Client: The target is a Knr4/Smi1-like domain-containing protein from an unclassified Chryseobacterium.

Target sequence: MKKVIFINKGLNNEDIKAVKCVDDKYMLLSYFVGQFRFLDDIQEVIDDLENVKNGLQTWGDIIYPLGNNWDIGYGNGSLDVENNVAYFLTGNKYNKSFKIPIQEFIDIMKDWKVFMT

Starting minibinder: MSEEEREMRRKIKRAFRRFISAVSIHDKKFREELLEELRALMKEYEGDPQVRKLLSMMIEAVRGMLNGELDEEEILERQKGIEKRYEKFRRRV

Computed backbone of the complex, before any changes:
């Protein structure tokens, strides 16, 4: 089951590519994915997640030097990856926390890269 | 690249990503906090013409969102221009 879909916004659906969650409980996933607007930034996320999956880096190794640059937006939530699970943790009462397997997260990022190509 | 340039690029990148989030996240408090962050960055880096222009565009867009001055299409047009400006900034030599 898909958790997010990719859409075009604006006049004639050609102006801005965006990410929409299929169910409000996946809202943090849609926010995280949609913040990456350029193919090389999307690829960097993919590479980082692959390195974590393969045991070459920890999530701490990625986010520590950048001061939590992989946050989901100020006060809306955070992303933590541990034991090949991506935990999307809410920072408010309007969003829900959830988890997905890291491979599913990687696949979503790859699909986003294709859509943004 | 100098360490000062590297730090500036990191801060601007973070602000840009938060701006993209603010387009989707219709939360007044989040947008107000982002506006404060953008203004602080402007004070710090306004001596750089490209950064000054990029931050000015983001500030005006966030202000417009907060004040109800921009409809959805206008916000998307601002986002499109800001994305193009940011891409130019991040790829500069």
């Amino acid at each position: 089951m898909k958790k997010v879909i990719f859409i075009n916004k604006g006049l004639n659906n050609e102006d801005i590519k965006a990410v929409k969650c299929v169910d409000d409980k996946y809202m943090l996933l849609s926010y995280f994915v949609g913040q990456f607007r350029f193919l090389d930034d999307i690829q960097e996320v993919i590479d980082d997640l692959e390195n974590v999956k393969n045991g070459l880096q920890t999530w701490g190794d990625i986010i520590y030097p950048l001061g939590n640059n992989w946050d989901i937006g100020y006060g809306n939530g955070s992303l933590d990856v541990e034991n090949n699970v991506a935990y999307f943790l809410t920072g408010n009462k309007y969003n829900k926390s959830f988890k997905i397997p890291i491979q599913e997260f990687i696949d979503i990022m790859k699909d986003w890269k294709v859509f943004m190509t | 690249m100098s360490e000062e340039e590297r730090e500036m690029r990191r801060k601007i990148k973070r602000a840009f990503r938060r701006f993209i989030s603010a387009v989707s996240i219709h939360d007044k408090k989040f947008r107000e906090e982002l506006l404060e962050e953008l203004r602080a960055l402007m004070k710090e880096y306004e001596g750089d013409p490209q950064v000054r222009k990029l931050l000015s565009m983001m500030i005006e867009a966030v202000r417009g969102m907060l004040n109800g001055e921009l409809d959805e299409e206008e916000i998307l047009e601002r986002q499109k221009g800001i994305e193009k400006r940011y891409e130019k900034f991040r790829r500069r030599v």

Consultant: Every structure and binding effect discussed here is computed, not measured.

Client: The first round changes the binder by Glu83Asn + Arg91Leu. Glu83 forms a salt bridge with target Arg37, and Arg91 with target Asp40. What happens?

Consultant: Predicted binding is greatly reduced. Asn83 only grazes target Ile16 and Phe38, Leu91 has no steady partner, and binder Arg90 loses its bridge to target Asp41. Shedding these charge pairs may be the cost, though neither change is isolated.

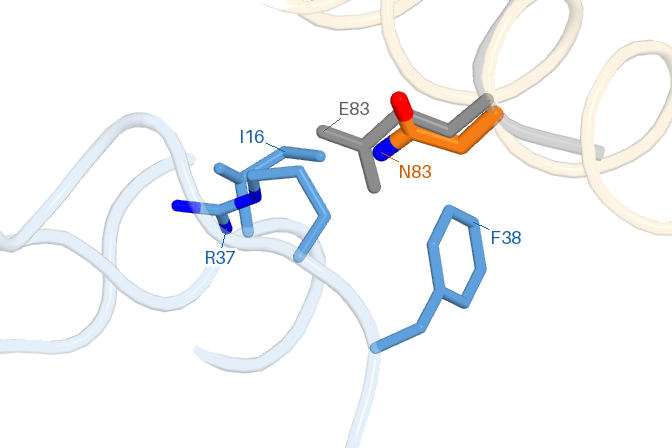
Glu83Asn beside target Ile16, Arg37 and Phe38, with the old side chain gray, the new one orange and target residues blue. These views use one predicted model apiece and draw its polar contacts as dashes; the discussion ignores those that don't recur across predictions.

Client: What about Phe16Arg + Arg18Gln + Arg90Lys? Phe16 lies against target Arg37 and Phe38, Arg18 against Tyr74, and Arg90 meets Phe38, Asp40 and Asp41.

Consultant: This comes out far behind in the prediction, with no reliable placement on the target. One suspect is Arg16, which replaces an aromatic ring with a positive charge beside target Arg37.

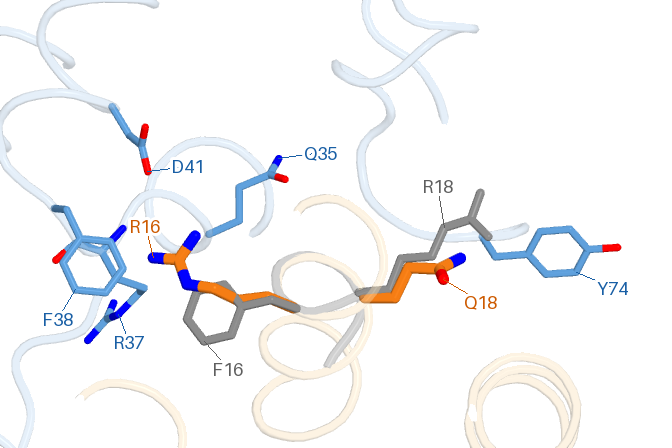
Phe16Arg and Arg18Gln overlaid on the earlier pose, with target Arg37, Phe38 and Tyr74.

Client: Next is Ser21Val + Glu37Asp. Ser21 brushes target Ile72, while the binder's Glu37 has no regular partner.

Consultant: Predicted binding is greatly improved, making this the running best. Val21 lightly touches target Tyr31 and Gln35, and Asp37 has no steady contact in this model. Binder Ile20 gains target Gln35, and Lys80 gains Glu14. Nonpolar valine may help seat the first helix, but such modest contacts hardly explain so large a gain.

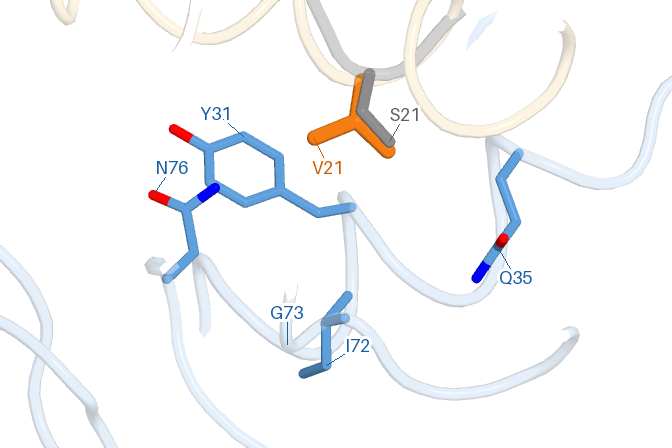
Ser21Val near target Tyr31, Gln35 and Ile72.

Client: From there, Ile20Glu + Ile25Tyr + Leu76Trp? Ile20 rests on target Gln35 and Arg37, Ile25 on Tyr31, and Leu76 on Lys9 and Ile16.

Consultant: The variant falls far behind in the prediction despite new contacts. Glu20 bridges to target Arg37 but loses Gln35, Tyr25 hydrogen-bonds to target Asn76 and Asn92, and Trp76 adds target Gly10. Burying a charge at position 20 may cost more than the bridge repays, or the larger rings may fit poorly.

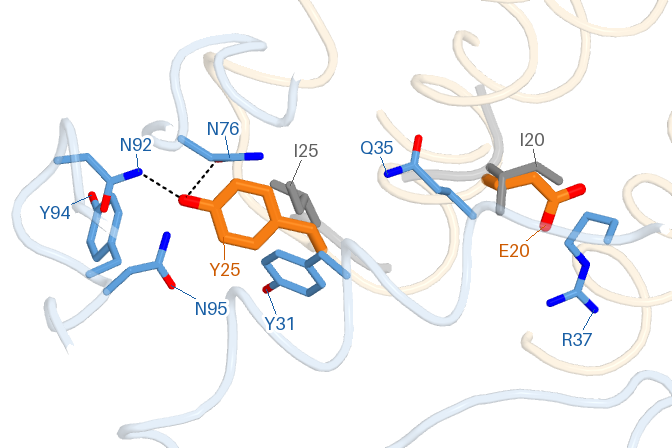
Ile25Tyr and Ile20Glu with target Tyr31, Gln35, Arg37, Asn76 and Asn92.

Client: How does Lys80Pro + Glu83Asp + Glu87Leu fare? In the fourth helix, Lys80 touches target Glu14 and Ile16, Glu83 pairs with Arg37, and Glu87 lies on Phe38.

Consultant: Predicted binding drops sharply, and no dependable pose emerges. Proline lacks the backbone hydrogen a helix needs, so it plausibly distorts this binding helix, although the other changes may contribute.

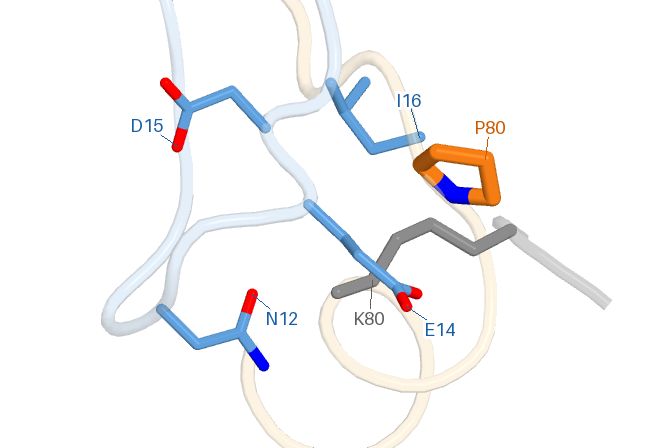
Lys80Pro overlaid on the earlier pose, near target Glu14, Asp15 and Ile16.

Client: And Ile20Gln + Glu77Gln? Ile20 contacts target Gln35 and Arg37, and Glu77 has no lasting contact.

Consultant: The prediction puts it far behind. Gln20 keeps only target Arg37, and Gln77 skims target Asp15. Binder Lys80 trades Glu14 and Ile16 for a bridge to target Asp15, which also lies near the binder's like-charged Glu73. A polar side chain at position 20 is again a likely liability.

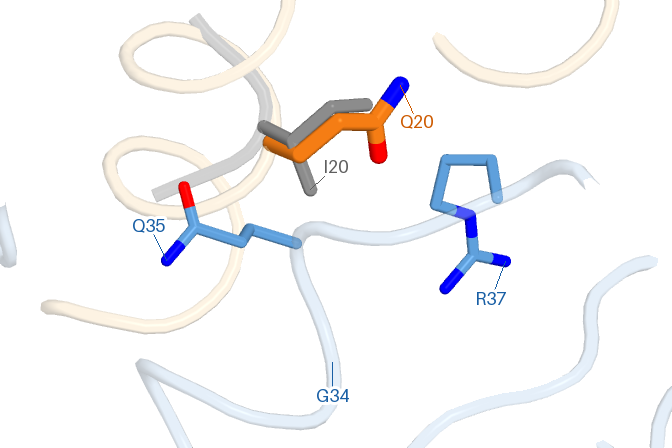
Ile20Gln beside target Gly34, Gln35 and Arg37.

Client: Consider Arg14Leu + Glu83Ile + Arg90Leu. Arg14 touches target Tyr74, Glu83 bridges to Arg37, and Arg90 sits on Phe38 while pairing with Asp40 and Asp41.

Consultant: Predicted binding is much reduced. Leu14 meets target Asn68 and Tyr74, but Ile83 makes only glancing contacts, and Leu90 keeps Phe38 without the salt bridges. Binder Phe30 also leaves target Tyr74. The target's adjacent aspartates probably want a positive partner.

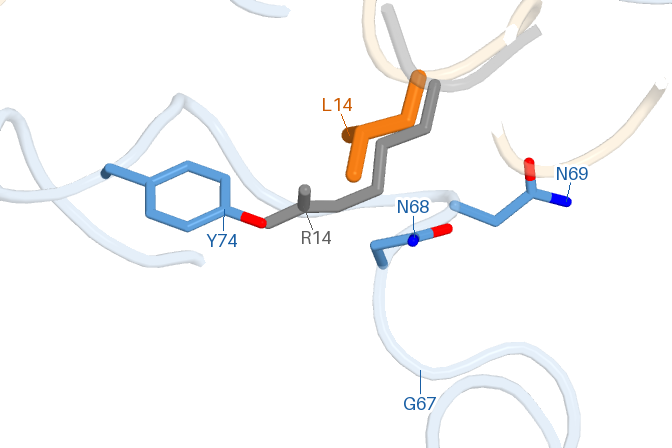
Arg14Leu near target Asn68, Asn69 and Tyr74.

Client: What of Arg10Ala + Arg90Lys + Arg91Tyr? Arg10 grazes target Leu66, Gly67 and Asn69. Arg90 holds Phe38 and both aspartates, while Arg91 has no steady contact in the running best.

Consultant: This comes out ahead in the prediction and becomes the running best. Ala10 just brushes target Leu66, Lys90 preserves arginine's contacts, and Tyr91 lies against target Asp40 and hydrogen-bonds to it. That added contact is a plausible source of the gain, though the three changes arrive together.

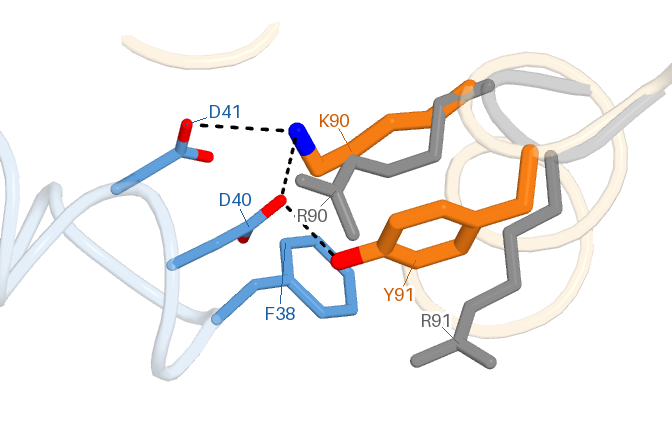
Arg90Lys and Arg91Tyr with target Phe38, Asp40 and Asp41.

Client: Then Lys13Leu + Ile20Thr + Ser24Met? Lys13 skims target Asn68, Ile20 covers Gln35 and Arg37, and Ser24 meets Tyr31.

Consultant: Predicted binding is reduced. Leu13 grazes target Asn69 and Met24 adds Gly34, but Thr20 loses Gln35. Binder Val21, which in the running best rests on target Tyr31 and Ile72, loses both. Threonine may be too small and polar, or methionine may push the helix away.

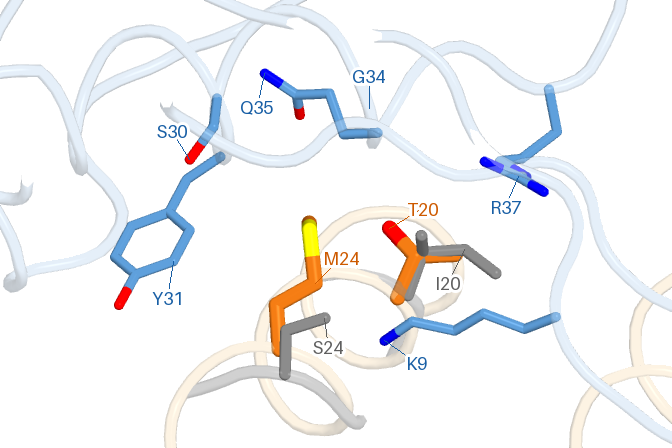
Ser24Met and Ile20Thr with target Tyr31, Gly34, Gln35 and Arg37.

Client: How about Lys13Asn + Glu87Leu? Lys13 is only lightly on target Asn68, and Glu87 lies along Phe38.

Consultant: It finishes behind in the prediction. Asn13 brushes target Asp41 and Trp70, and Leu87 stays on Phe38. Binder Arg17 swaps its bridge to target Asp41 for hydrogen bonds to Gln35 and the Asn69 backbone, while binder Val21 and Phe30 lose target Ile72. Those indirect losses may be responsible.

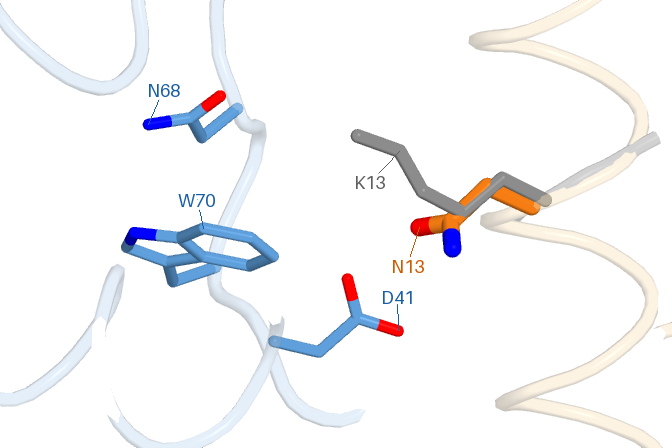
Lys13Asn near target Asp41, Asn68 and Trp70.

Client: Take Arg14Lys + Glu33Tyr + Glu83Lys. Arg14 now grazes target Asn69, Glu33 rests on Tyr74, and Glu83 pairs with Arg37.

Consultant: Predicted binding is essentially unchanged, so the running best stays. Lys14 has no steady partner, Tyr33 keeps target Tyr74, and Lys83 shifts onto target Phe38. The Arg37 bridge thus looks dispensable, perhaps when position 83 finds other packing.

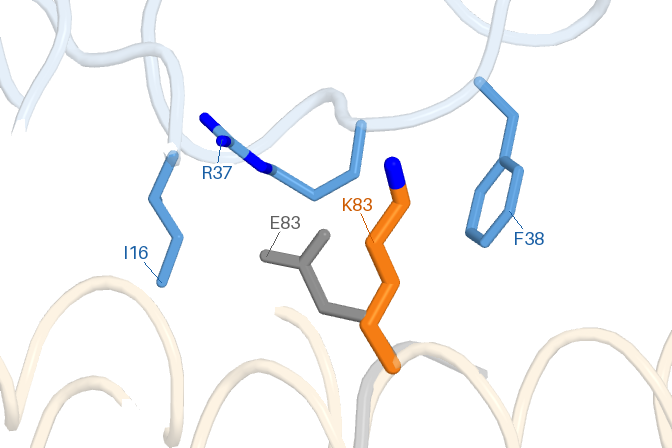
Glu83Lys beside target Ile16, Arg37 and Phe38.

Client: And Glu33Asp + Glu87Met + Tyr91Trp? Glu33 contacts target Tyr74, Glu87 contacts Phe38, and Tyr91 hydrogen-bonds to Asp40.

Consultant: Here predicted binding is reduced. Met87 holds target Phe38, but the shorter Asp33 lets go of Tyr74, and Trp91 touches Asp40 without the hydrogen bond. Binder Val21 and Phe30 lose target Ile72 too. Both the lost reach and the missing hydroxyl could matter.

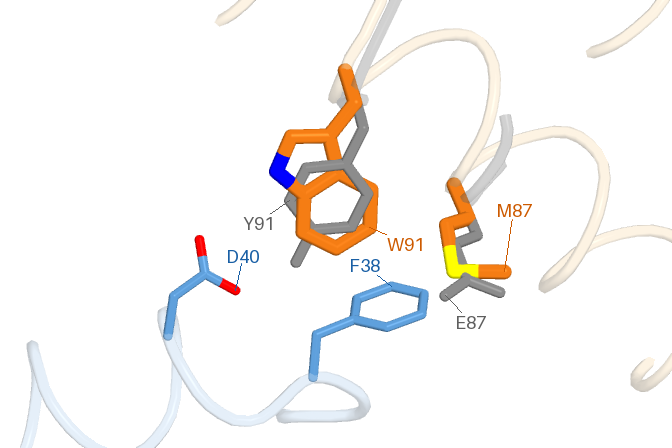
Tyr91Trp and Glu87Met with target Phe38 and Asp40.

Client: What does Lys13Arg + Lys28Arg + Lys80Leu do? Lys13 brushes target Asn68, Lys28 has no stable contact, and Lys80 bridges to Glu14 while touching Ile16.

Consultant: The prediction is about level with the running best, which stands. Arg13 hydrogen-bonds to the target's Gly67 backbone, Arg28 remains unengaged, and Leu80 lies against target Glu14 and Ile16. Helix-friendly packing at position 80 seems able to stand in for the charge pair.

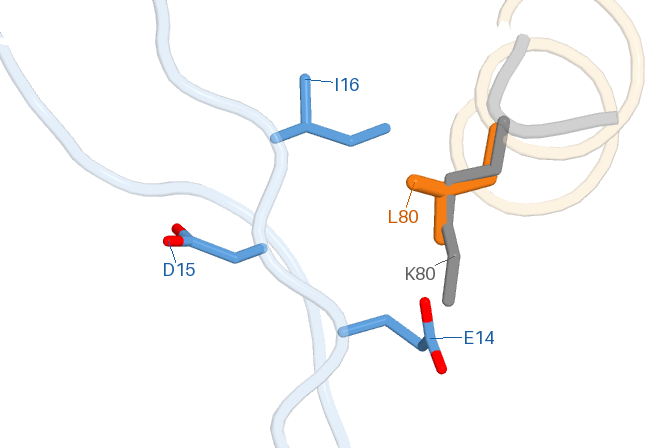
Lys80Leu near target Glu14, Asp15 and Ile16.

Client: Now Asp27Phe + Leu76Met. Asp27, in a binder loop, skims target Asn76, and Leu76 sits on Lys9 and Ile16.

Consultant: That pair comes out behind in the prediction. Phe27 reaches target Tyr94 and Met76 keeps leucine's partners, but binder Val21 and Phe30 lose target Ile72, and Glu33 loses Tyr74. The bulky ring may shift the loop and its neighboring helices, or flexible methionine may fit less snugly.

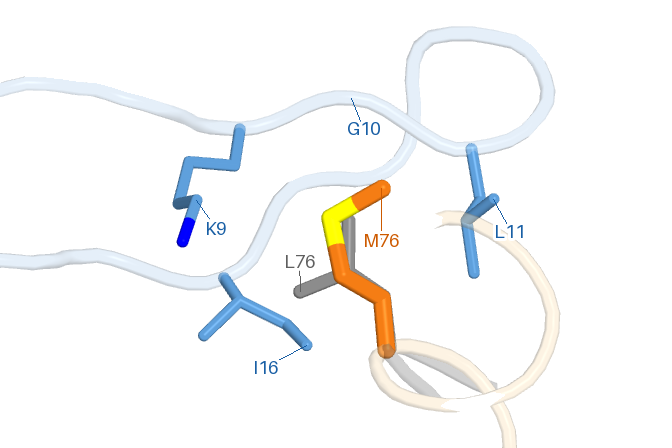
Leu76Met with target Lys9, Leu11 and Ile16.

Client: What about Glu33Trp + Glu87Phe? These glutamates lie against target Tyr74 and Phe38, respectively.

Consultant: Predicted binding hardly moves, and the running best is kept. Each new ring takes over the same aromatic partner without adding another, which may be why the extra bulk brings no net benefit.

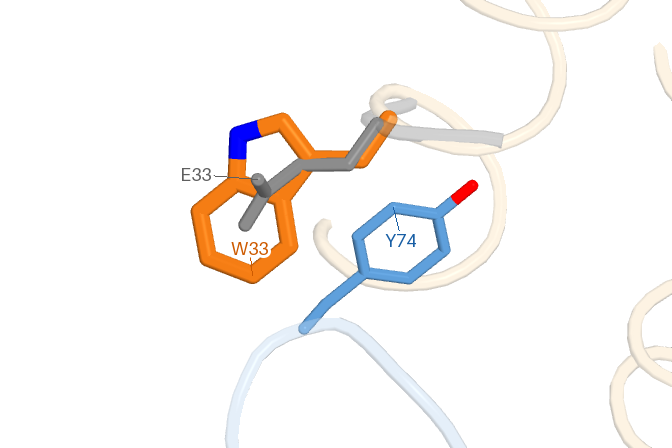
Glu33Trp beside target Tyr74.

Client: And Ile20Lys + Glu33Asn? Ile20 is against target Gln35 and Arg37, and Glu33 against Tyr74.

Consultant: Predicted binding is greatly reduced, with no trustworthy pose. Lysine would bring a positive charge beside target Arg37, and asparagine may be too short for Tyr74. Every replacement of Ile20 so far is more polar and belongs to a variant that falls behind, though always alongside other changes.

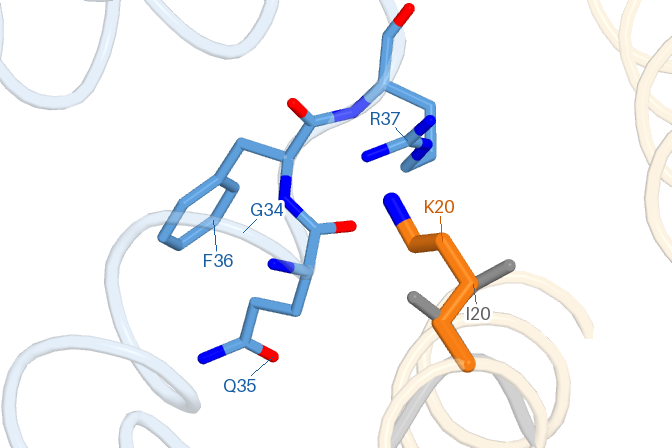
Ile20Lys overlaid on the earlier pose, with target Gln35, Phe36 and Arg37.

Client: Next, Arg18Met + Phe30Tyr + Glu83His. Arg18 bridges to target Asp71 and touches Tyr74, Phe30 rests on Ile72, Tyr74 and Asn76, and Glu83 pairs with Arg37.

Consultant: It roughly ties in the prediction, leaving the running best in place. Met18 lies on target Ile72 and Tyr74, Tyr30 adds a hydrogen bond to the Ile72 backbone, and His83 moves to target Phe38. Binder Lys13 gains bridges to target Asp41 and Glu44 as Arg17 loses Asp41. The gains and losses appear to cancel.

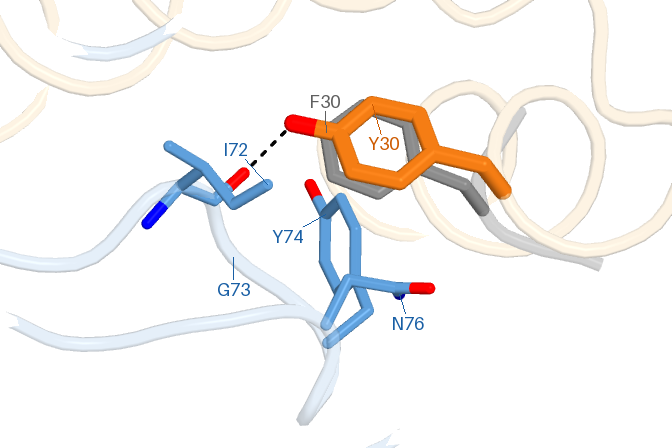
Phe30Tyr with target Ile72, Gly73, Tyr74 and Asn76.

Client: How does Arg18Trp + Phe30Tyr + Glu73Asn compare? Arg18 and Phe30 start from those same contacts, and Glu73 touches target Leu11.

Consultant: Predicted binding is about the same, so nothing carries forward. Trp18 spreads over target Asp71 through Tyr74 and hydrogen-bonds to the Asp71 backbone. Tyr30 again bonds to target Ile72, and Asn73 keeps Leu11. Broader packing may merely offset the lost bridges from binder Arg18, Arg17 and Lys80 to target Asp71, Asp41 and Glu14.

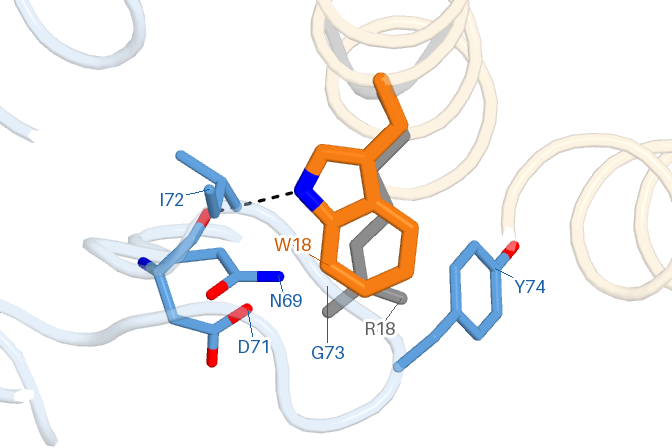
Arg18Trp alongside target Asp71, Ile72, Gly73 and Tyr74.

Client: And Phe30Asn + Glu87Met? Phe30 covers target Ile72, Tyr74 and Asn76, and Glu87 meets Phe38.

Consultant: The prediction places it behind the running best. Met87 retains target Phe38, but Asn30 trades the ring's packing for a hydrogen bond to the target's Gly73 backbone. Binder Val21 loses target Ile72, Leu34 loses Tyr74, and Asp37 loses its hydrogen bond to Tyr74. The ring probably organizes this patch, although Met87 may share the blame.

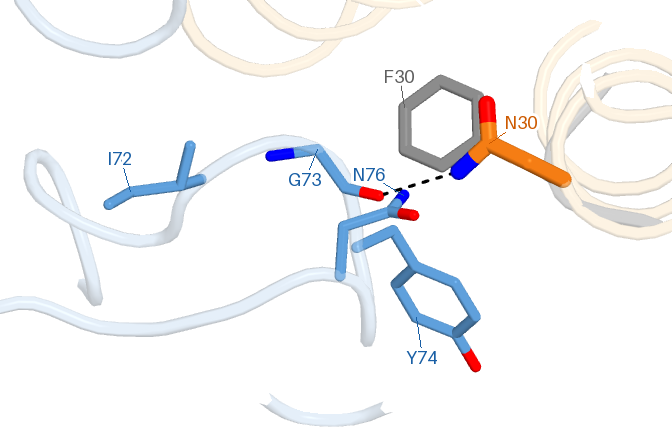
Phe30Asn near target Ile72, Gly73, Tyr74 and Asn76.

Client: Which design is best overall?

Consultant: The one carrying Arg10Ala + Ser21Val + Glu37Asp + Arg90Lys + Arg91Tyr. It comes out far ahead of the start in the prediction, with a confidently modelled interface.

Final sequence: MSEEEREMRAKIKRAFRRFIVAVSIHDKKFREELLEDLRALMKEYEGDPQVRKLLSMMIEAVRGMLNGELDEEEILERQKGIEKRYEKFKYRV

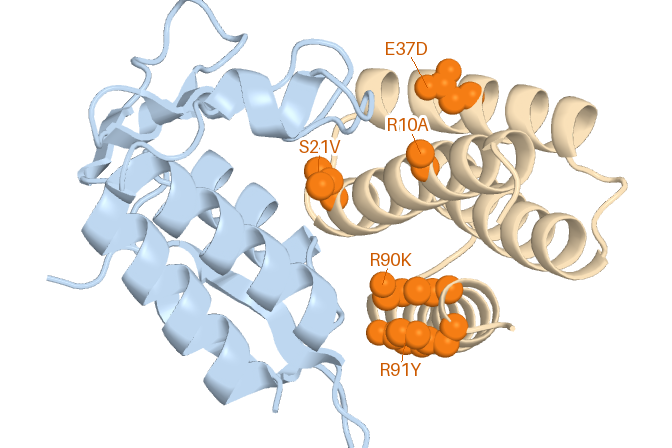
The whole final complex, with the target pale blue, the binder pale orange and side chains that differ from the start as orange spheres.

Client: So what does this target want from a binder?

Consultant: The predictions favor a nonpolar center on the first helix: Phe16 against target Arg37 and Phe38, Ile20 against Gln35 and Arg37, and Val21 against Tyr31 and Ile72. Nearby, binder Arg17 pairs with target Asp41. At the target's Ile72 to Tyr74 loop, they favor phenylalanine or tyrosine at binder position 30, with longer side chains at 18 and 33.

On the fourth helix, they favor Leu76 against target Lys9 and Ile16, a positive residue at 90 for Asp40 and Asp41, and tyrosine at 91 to hydrogen-bond to Asp40. The salt bridges at 18, 80 and 83 look replaceable when the new side chain packs against the target.

The predictions argue against polar or charged residues at 20, proline within the fourth helix, losing the ring at 16 or 30, and leucine or methionine at 87. Since the changes all come in groups, each of these preferences is an inference.